# Reading a nanobody's interface with YknY

The starting design is a 125-residue nanobody set against the putative ABC transporter ATP-binding protein YknY, or possibly one domain of it. Structures and binding effects alike are computed, not measured, and may be mistaken.

Target: MTTTTPGGPVQAVLQLKALTRVHGTGAAEVHALRGIDLDVRAGELVAVMGPSGSGKSTLLTLAGGLDHPTSGQVIVEGTDITAASRSQLAALRRRSIGYVFQDYNLIPALTAAENIALPRELDGVRAGRARKEALAALAEMGLADLADRFPDEMSGGQQQRVAIARALVGDRRLVLADEPTGALDSETGEAVLGLLRSRCDAGAAGVLVTHEPRFAAWADRVVFLRDGSVVDQTLRTGAEELLAGEGAR

Starting nanobody: QVQLVETGGGLVQTGGSLRLSCKASGRISSDYIIGWFRQAPGKERDFVAKITLYTGYATYADSVKGRFTISRDNASNMVYLLMNNLKPEDTAVYYCAARPVGSPPGFGALGYDYWGQGTQVTVSS

Structure prediction before any mutation:
């Protein structure tokens, strides 16, 4: 039991503070992010939306420790990872951060259970225990009967569910999803979003990058990026008020 | 089918406290989220708080943080909303609602499939 008063400060799982990213030099400089502030709490799913080139994927790449910011801070589970070494970031990604790619990115020579267990085995968990965790993750996602199937024996939606299970194995507290439905049909895409939503309903923190407005219904808030900056944020309650005003006219 | 029944509403003075109860029955499971919503006369239903039954993880609207506490007792299929430091603007019919874990929460109340009948809370000056 925490010692905080109900409704007191909520611990952010992800904090981005004045985050910038500049690519190239001189006249070829691209300011991908121009000072982003964003907090994502446990149990919260945040949708990040905006036009192509607005900085959405750059934001996720930095939040996931796959690149370093030009300036500002990235803090994950209270640890400032901004200046972490490559080996420290790799360890953090193995233990704390799940990344869901637009393609499935499953290893074809491994079964569903083996794909899910691999990050745990790479983090030193004994193979028997890692398999038990993978089987539990599959069962939670309604895929228990697929444990010994290879990726080419599964539908795209099943493969993406396995990729999500891999991203969440080991009680990871942060999930970052980059256009996870972009290669999927509408019905399969909604099933994938359901799995991300259910993990956040259980207490994980999530960031969903999407350009599809209908998927905003799965998020608790929507953050809109343009030209590397946050230009609007809408809480679910606040979005209802904005939409009600627009619907009236 | 999930059935929800609220109790515990009533009249209370500003600064007072009240505890609402939501009894869930039918095909309820720990894979549900129970939310509390409220509706003042002439207004839309507003989110108040929610709890994921199998984890106990709770979330609150900003307007009630620090004053309201949601909790659950899975053995009895009860969810409670303890409301402290009540204000006249908290006057509303309070509803409990349920949605499956992983379903879209939607904007406002749109993502909740099952609703109770509501219980009136009136906070006098």
């Amino acid at each position: 039991m925490t010692t905080t008063t109900p409704g007191g400060p909520v611990q952010a799982v992800l904090q981005l503070k004045a985050l910038t990213r500049v690519h190239g030099t001189g006249a070829a400089e691209v300011h991908a992010l121009r000072g982003i502030d964003l907090d994502v709490r446990a149990g919260e799913l945040v949708a990040v939306m905006g036009p192509s080139g607005s900085g959405k994927s750059t934001l996720l790449t930095l939040a996931g420790g796959l690149d370093h910011p030009t300036s500002g801070q990235v803090i994950v589970e209270g640890t400032d990872i901004t200046a972490a070494s490559r080996s420290q970031l790799a360890a953090l990604r193995r233990r704390s951060i799940g990344y869901v790619f637009q393609d499935y990115n499953l290893i074809p020579a491994l079964t569903a259970a083996e794909n899910i267990a691999l990050p745990r085995e790479l983090d030193g968990v004994r193979a028997g225990r890692a398999r038990k965790e993978a089987l539990a993750a599959l069962a939670e996602m309604g895929l228990a009967d697929l444990a010994d199937r290879f990726p080419d024996e599964m539908s795209g939606g099943q493969q993406q569910r396995v990729a999500i299970a891999r991203a969440l194995v080991g009680d990871r507290r942060l999930v970052l999803a980059d256009e996870p439905t972009g290669a999927l049909d509408s019905e399969t895409g909604e099933a994938v979003l359901g799995l991300l939503r259910s993990r956040c309903d259980a207490g994980a923190a999530g960031v969903l990058v999407t350009h599809e407005p209908r998927f905003a219904a799965w998020a608790d808030r929507v953050v809109f990026l343009r030209d590397g900056s946050v230009v609007d944020q809408t809480l679910r309650t606040g979005a209802e008020e904005l939409l009600a005003g627009e619907g009236a006219r | 089918q999930v059935q929800l029944v609220e109790t515990g509403g009533g009249l209370v003075q500003t600064g007072g406290s009240l505890r609402l109860s939501c009894k869930a029955s039918g095909r309820i499971s720990s894979d549900y989220i129970i939310g509390w919503f409220r509706q003042a006369p002439g207004k839309e239903r507003d989110f108040v708080a929610k709890i994921t039954l199998y984890t106990g993880y709770a979330t609150y609207a900003d307007s009630v943080k620090g004053r309201f506490t949601i909790s659950r007792d899975n053995a009895s299929n009860m969810v409670y909303l303890l409301m402290n430091n009540l204000k006249p603007e908290d006057t509303a019919v309070y509803y409990c609602a349920a949605r499956p874990v992983g379903s879209p929460p939607g904007f406002g109340a749109l993502g909740y499939d099952y609703w109770g009948q509501g219980t009136q809370v009136t906070v006098s000056s």

Numbering runs sequentially along each chain, without an antibody scheme. The nanobody's CDR3 loop lies across target helices bearing Arg197, Asp201, Ala217 and Trp218, while CDR2 reaches Ala42, Gly43 and Ala202. Each round makes substitutions in the baseline, the best design so far.

## 1. What does glycine 108 to serine do?

Predicted binding is about the same, so the baseline stays. This CDR3 position trades glancing contacts with the target's Arg236 and Glu240 for one with Leu243. The pose shifts, and the binder's Pro105 leaves target Arg197.

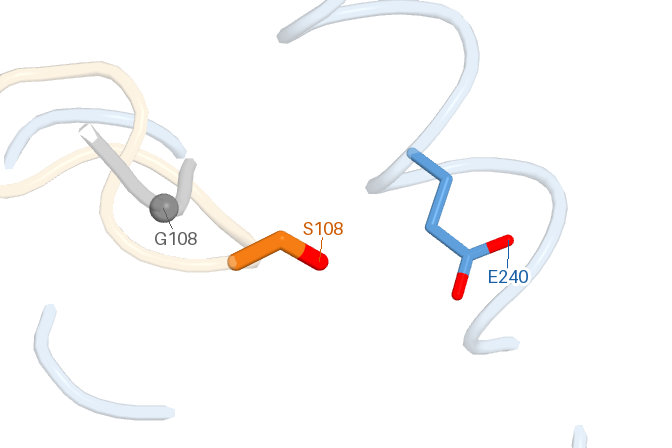
Glycine 108 to serine near target Glu240, with old side chains gray, new ones orange and target residues blue. Throughout, dashed lines are the polar contacts of just the one model drawn; the text goes by what most predictions agree on, which may be fewer bonds.

## 2. What about arginine 99 to serine with glycine 106 to arginine?

The pair is predicted to diminish binding sharply and is dropped. No reliable pose emerges. Serine cannot keep Arg99's salt bridge to target Asp201, a plausible cause, though this round cannot separate the two CDR3 substitutions.

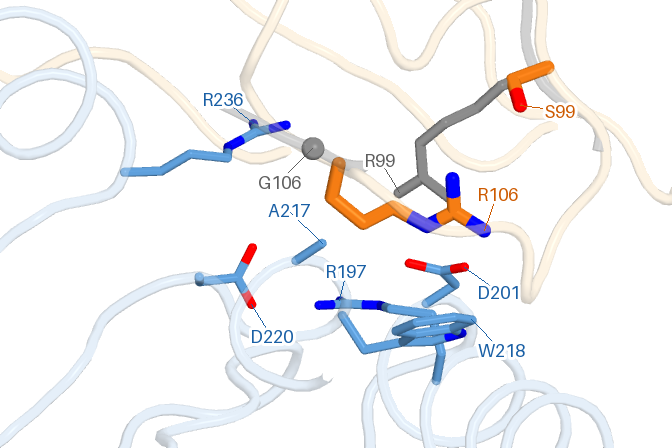
Arginine 99 to serine and glycine 106 to arginine, overlaid on the baseline pose near target Asp201 and Ala217.

## 3. How does glycine 108 to proline fare?

Predicted binding hardly changes, and glycine stays. Proline only brushes target Arg236 and, as with serine, the pose moves and the binder's Pro105 loses Arg197. Stiffening the loop here brings no evident benefit.

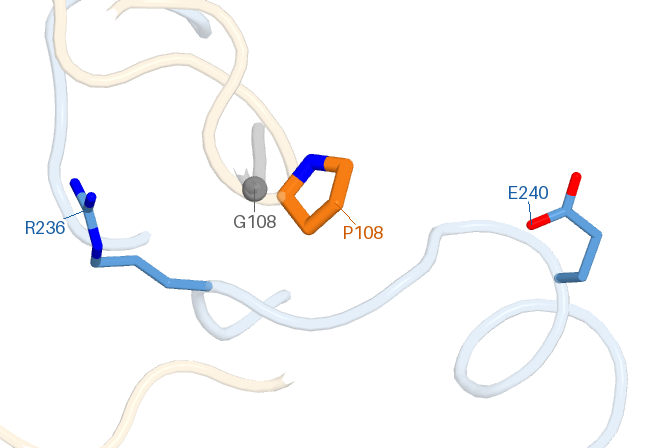
Glycine 108 to proline beside target Arg236 and Glu240.

## 4. What follows from valine 101 to tyrosine with proline 104 to leucine?

This variant is expected to be a much weaker binder and is set aside, with no dependable pose. In the baseline, Val101 rests on target Ser198, and Pro104 on Ala217 and Trp218. Added bulk or lost rigidity could disturb CDR3, and either substitution might be responsible.

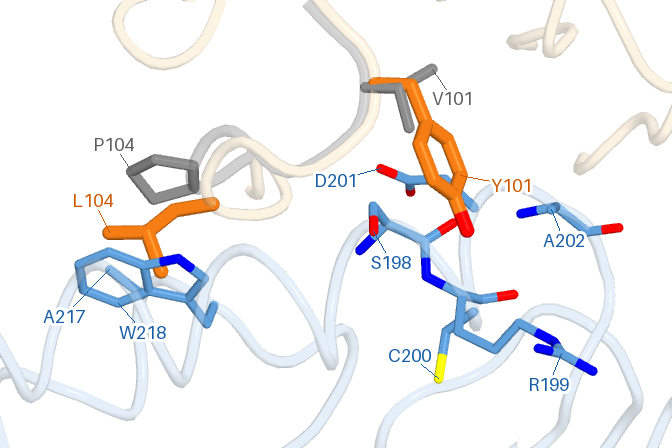
Valine 101 to tyrosine and proline 104 to leucine, overlaid on the baseline pose near target Ser198 and Trp218.

## 5. What happens with proline 105 to glutamate?

Predicted binding is weaker, so proline remains. It lies against the target's Arg197 and Trp218, whereas the glutamate variant has no convincing placement. A long acidic side chain may sit poorly so near target Asp220.

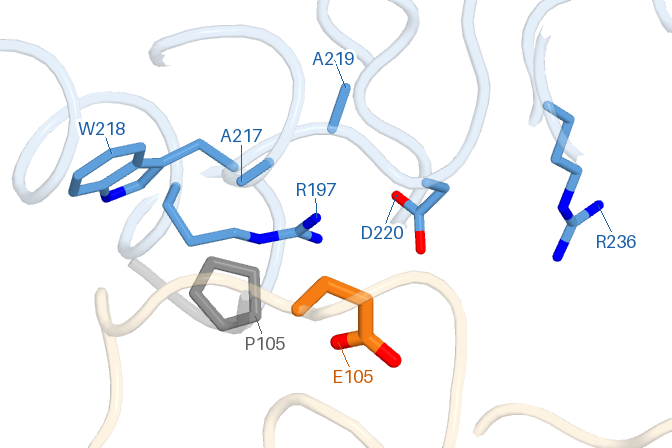
Proline 105 to glutamate among target Arg197, Trp218 and Asp220.

## 6. And threonine 52 to aspartate with phenylalanine 107 to tyrosine?

Predicted binding is far weaker, the pose is uncertain, and neither is kept. Thr52 in CDR2 hydrogen-bonds to the backbone of target Asp201, which might repel an aspartate. Phe107 in CDR3 contacts a partly greasy patch including Ala239 and Leu243, where a hydroxyl might be unwelcome. Their separate effects are unknown.

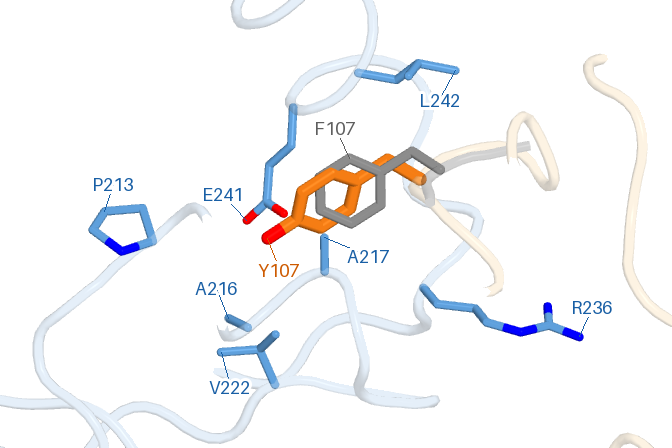
Phenylalanine 107 to tyrosine near target Ala216, Val222 and Leu242.

## 7. What comes of glycine 102 to threonine with glycine 106 to tyrosine?

Together they are predicted to diminish binding greatly and are discarded. Both glycines hydrogen-bond through their backbones, 102 to target Asp201 and 106 to Ala217. The variant has no trustworthy pose; crowding at 102 is one possible reason, untested in isolation here.

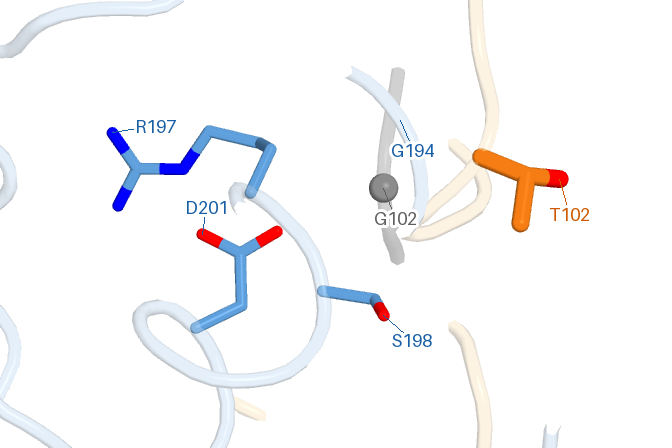
Glycine 102 to threonine, overlaid on the baseline pose near target Ser198 and Asp201.

## 8. What does tyrosine 54 to serine change?

Predicted binding is stronger, and this becomes the baseline. Neither residue at this CDR2 position touches the target steadily. Elsewhere, the binder's Asp62 gains a salt bridge to target Arg41, Lys65 meets Val10, and Phe107 meets Ala217. Removing the ring may help indirectly, by letting the nanobody settle differently.

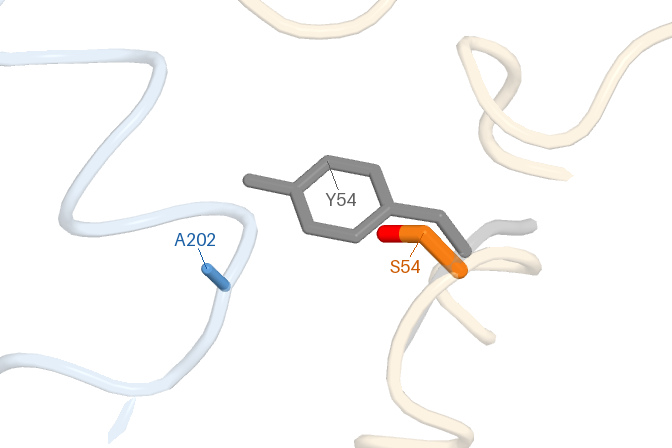
Tyrosine 54 to serine near target Ala202.

## 9. How does glycine 108 to threonine compare?

It is expected to be a far weaker binder, so glycine stays. Gly108 only grazes target Arg236, yet threonine leaves no credible pose, a result the contacts do not explain. Serine and proline were tolerated on the earlier baseline, so threonine's branched shape may be at issue.

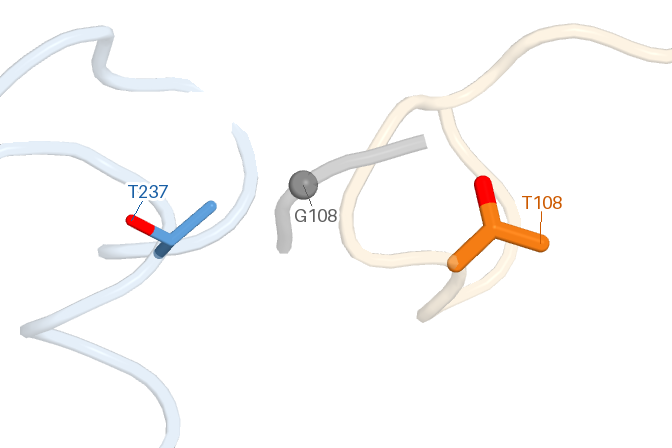
Glycine 108 to threonine, overlaid on the baseline pose near target Thr237.

## 10. What about threonine 55 to phenylalanine with glycine 106 to methionine?

Predicted binding is roughly level, and the baseline holds. Phe55 lies on target Ala202 as threonine did, and Met106 keeps the backbone bond to Ala217. The pose shifts, with the binder's Val101 gaining Asp201 and Lys65 losing Val10. Position 106 can evidently accommodate a long side chain.

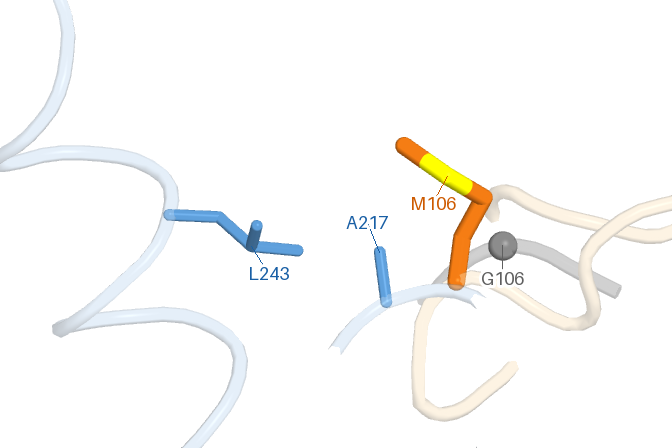
Glycine 106 to methionine near target Ala217 and Leu243.

## 11. What does glycine 106 to arginine do alone?

It is predicted to boost binding and is carried forward. The backbone bond to target Ala217 persists and the binder's Lys65 loses Val10, so the contacts offer no clear explanation. The result does point to the loss of Arg99 as the likelier problem in round 2.

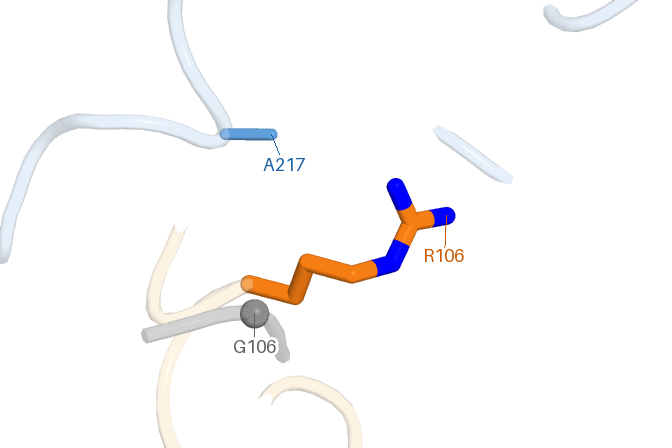
Glycine 106 to arginine beside target Ala217.

## 12. What is the effect of arginine 99 to lysine?

Predicted binding is much weaker, and arginine is retained. Lysine keeps the charge but loses the salt bridge to target Asp201 and makes no steady contact. As the pose moves, the binder's Asp62 loses Arg41, Pro104 loses Ala217 and Pro105 loses Arg197. Arginine's reach and broad hydrogen-bonding tip appear to matter.

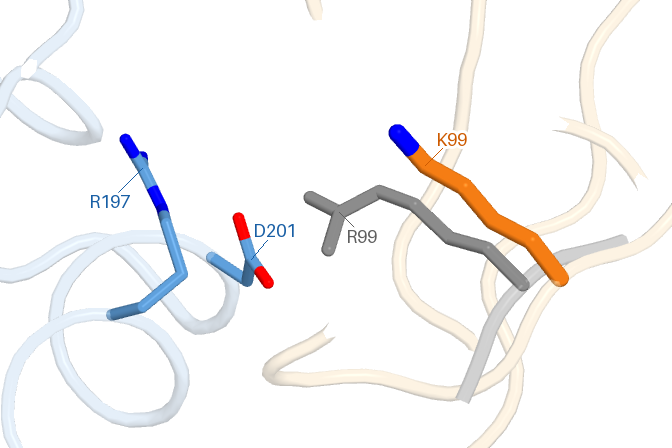
Arginine 99 to lysine near target Arg197 and Asp201.

## 13. Where does threonine 55 to asparagine lead?

The variant is expected to be a stronger binder and becomes the baseline. Threonine had only a light touch on target Ala202 by this stage; asparagine rests against it and hydrogen-bonds to its backbone. That bond plausibly outweighs the binder's Phe107 losing contact with Asp220 and Val222.

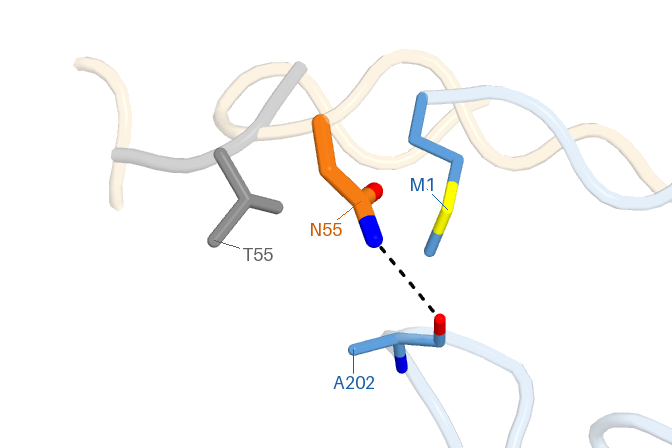
Threonine 55 to asparagine near target Met1 and Ala202.

## 14. What about tyrosine 57 to alanine with proline 105 to serine?

Predicted binding is stronger, and both enter the baseline. In CDR2, Ala57 gives up tyrosine's hydrogen bond to target Ala42 and most of its packing. Ser105 replaces proline's packing with hydrogen bonds to target Arg197 and Asp220 and to the backbone from Trp218 through Asp220.

The pose shifts: the binder's Lys50 gains a salt bridge to Asp201 and a bond to Gly43's backbone, Thr59 bonds to Ala42's backbone, and Pro104 leaves Ala217. A small hydroxyl may fit where glutamate did not, but neither substitution can be credited alone.

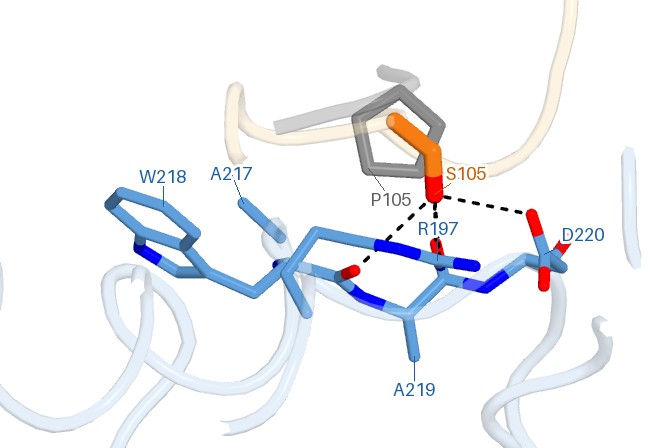
Proline 105 to serine among target Arg197, Trp218, Ala219 and Asp220.

## 15. How does glycine 102 to aspartate turn out?

It is predicted to diminish binding severely and is not kept. Glycine's backbone bonds to target Asp201, while the variant has no reliable pose. Charge repulsion could contribute, but the threonine in round 7 is also consistent with simple lack of room.

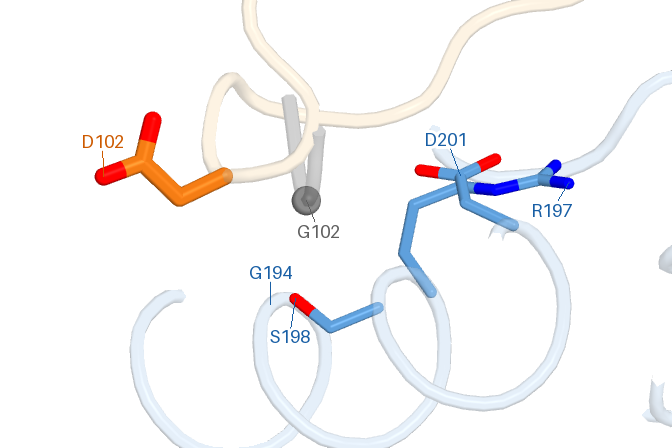
Glycine 102 to aspartate, overlaid on the baseline pose near target Arg197 and Asp201.

## 16. What does isoleucine 33 to valine do?

Predicted binding is essentially unchanged, as is the baseline. Both CDR1 side chains sit against target Asp201, so isoleucine's extra carbon seems dispensable.

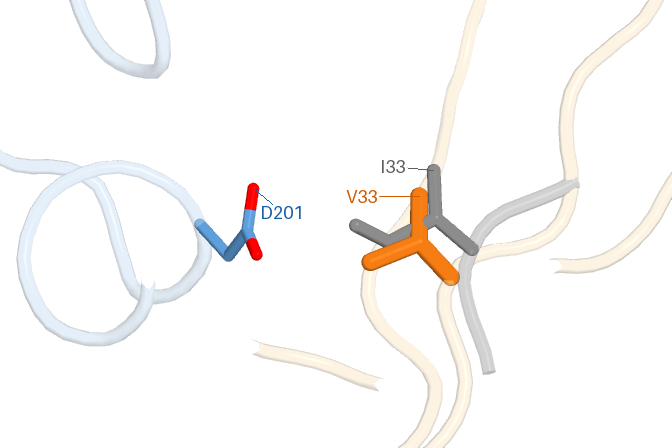
Isoleucine 33 to valine beside target Asp201.

## 17. And serine 103 to threonine?

Predicted binding is similar, and serine stays. Either CDR3 residue only skims target Arg197 and Trp218. The binder's Lys50 loses its salt bridge to Asp201 without an evident cost.

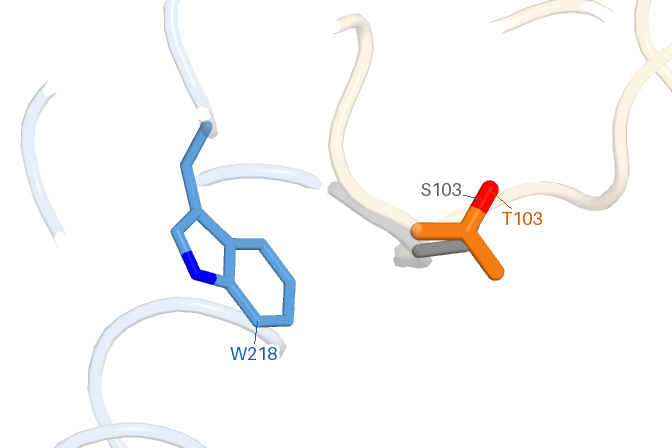
Serine 103 to threonine beside target Trp218.

## What does this target want from a binder?

The best design comes from round 14 and carries Ser54, Asn55, Ala57, Ser105 and Arg106. Its modelled interface is confident, and its predicted binding is far stronger than the starting design's.

Final nanobody: QVQLVETGGGLVQTGGSLRLSCKASGRISSDYIIGWFRQAPGKERDFVAKITLSNGAATYADSVKGRFTISRDNASNMVYLLMNNLKPEDTAVYYCAARPVGSPSRFGALGYDYWGQGTQVTVSS

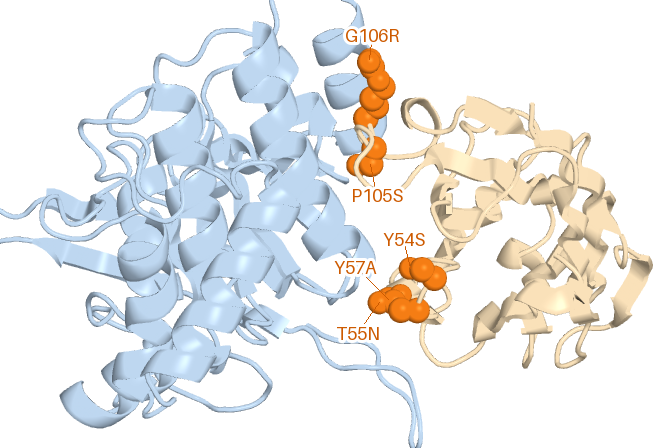
The final complex, with the target pale blue, the binder pale orange and side chains differing from the start as orange spheres.

The predictions favor surrounding target Asp201 with arginine at binder position 99, glycine at 102, threonine at 52 and isoleucine or valine at 33. They also favor hydrogen bonds to exposed target backbone: Asn55 to Ala202, Arg106's main chain to Ala217, and Ser105, tested only alongside Ala57, to Trp218 through Asp220. Small serine is preferred to tyrosine at 54.

In the final model, the binder's Phe107 supplies broad hydrophobic packing on target Ala216, Val222, Leu242 and Leu243. Framework acids add salt bridges, Glu44 and Asp46 to target Arg236 and Asp62 to Arg41, though these positions were never varied.

The predictions argue against replacing Arg99, even with lysine, and against aspartate at 102, glutamate at 105 or threonine at 108. The paired substitutions at 101 and 104, and at 52 and 107, are also disfavored, with individual blame unresolved.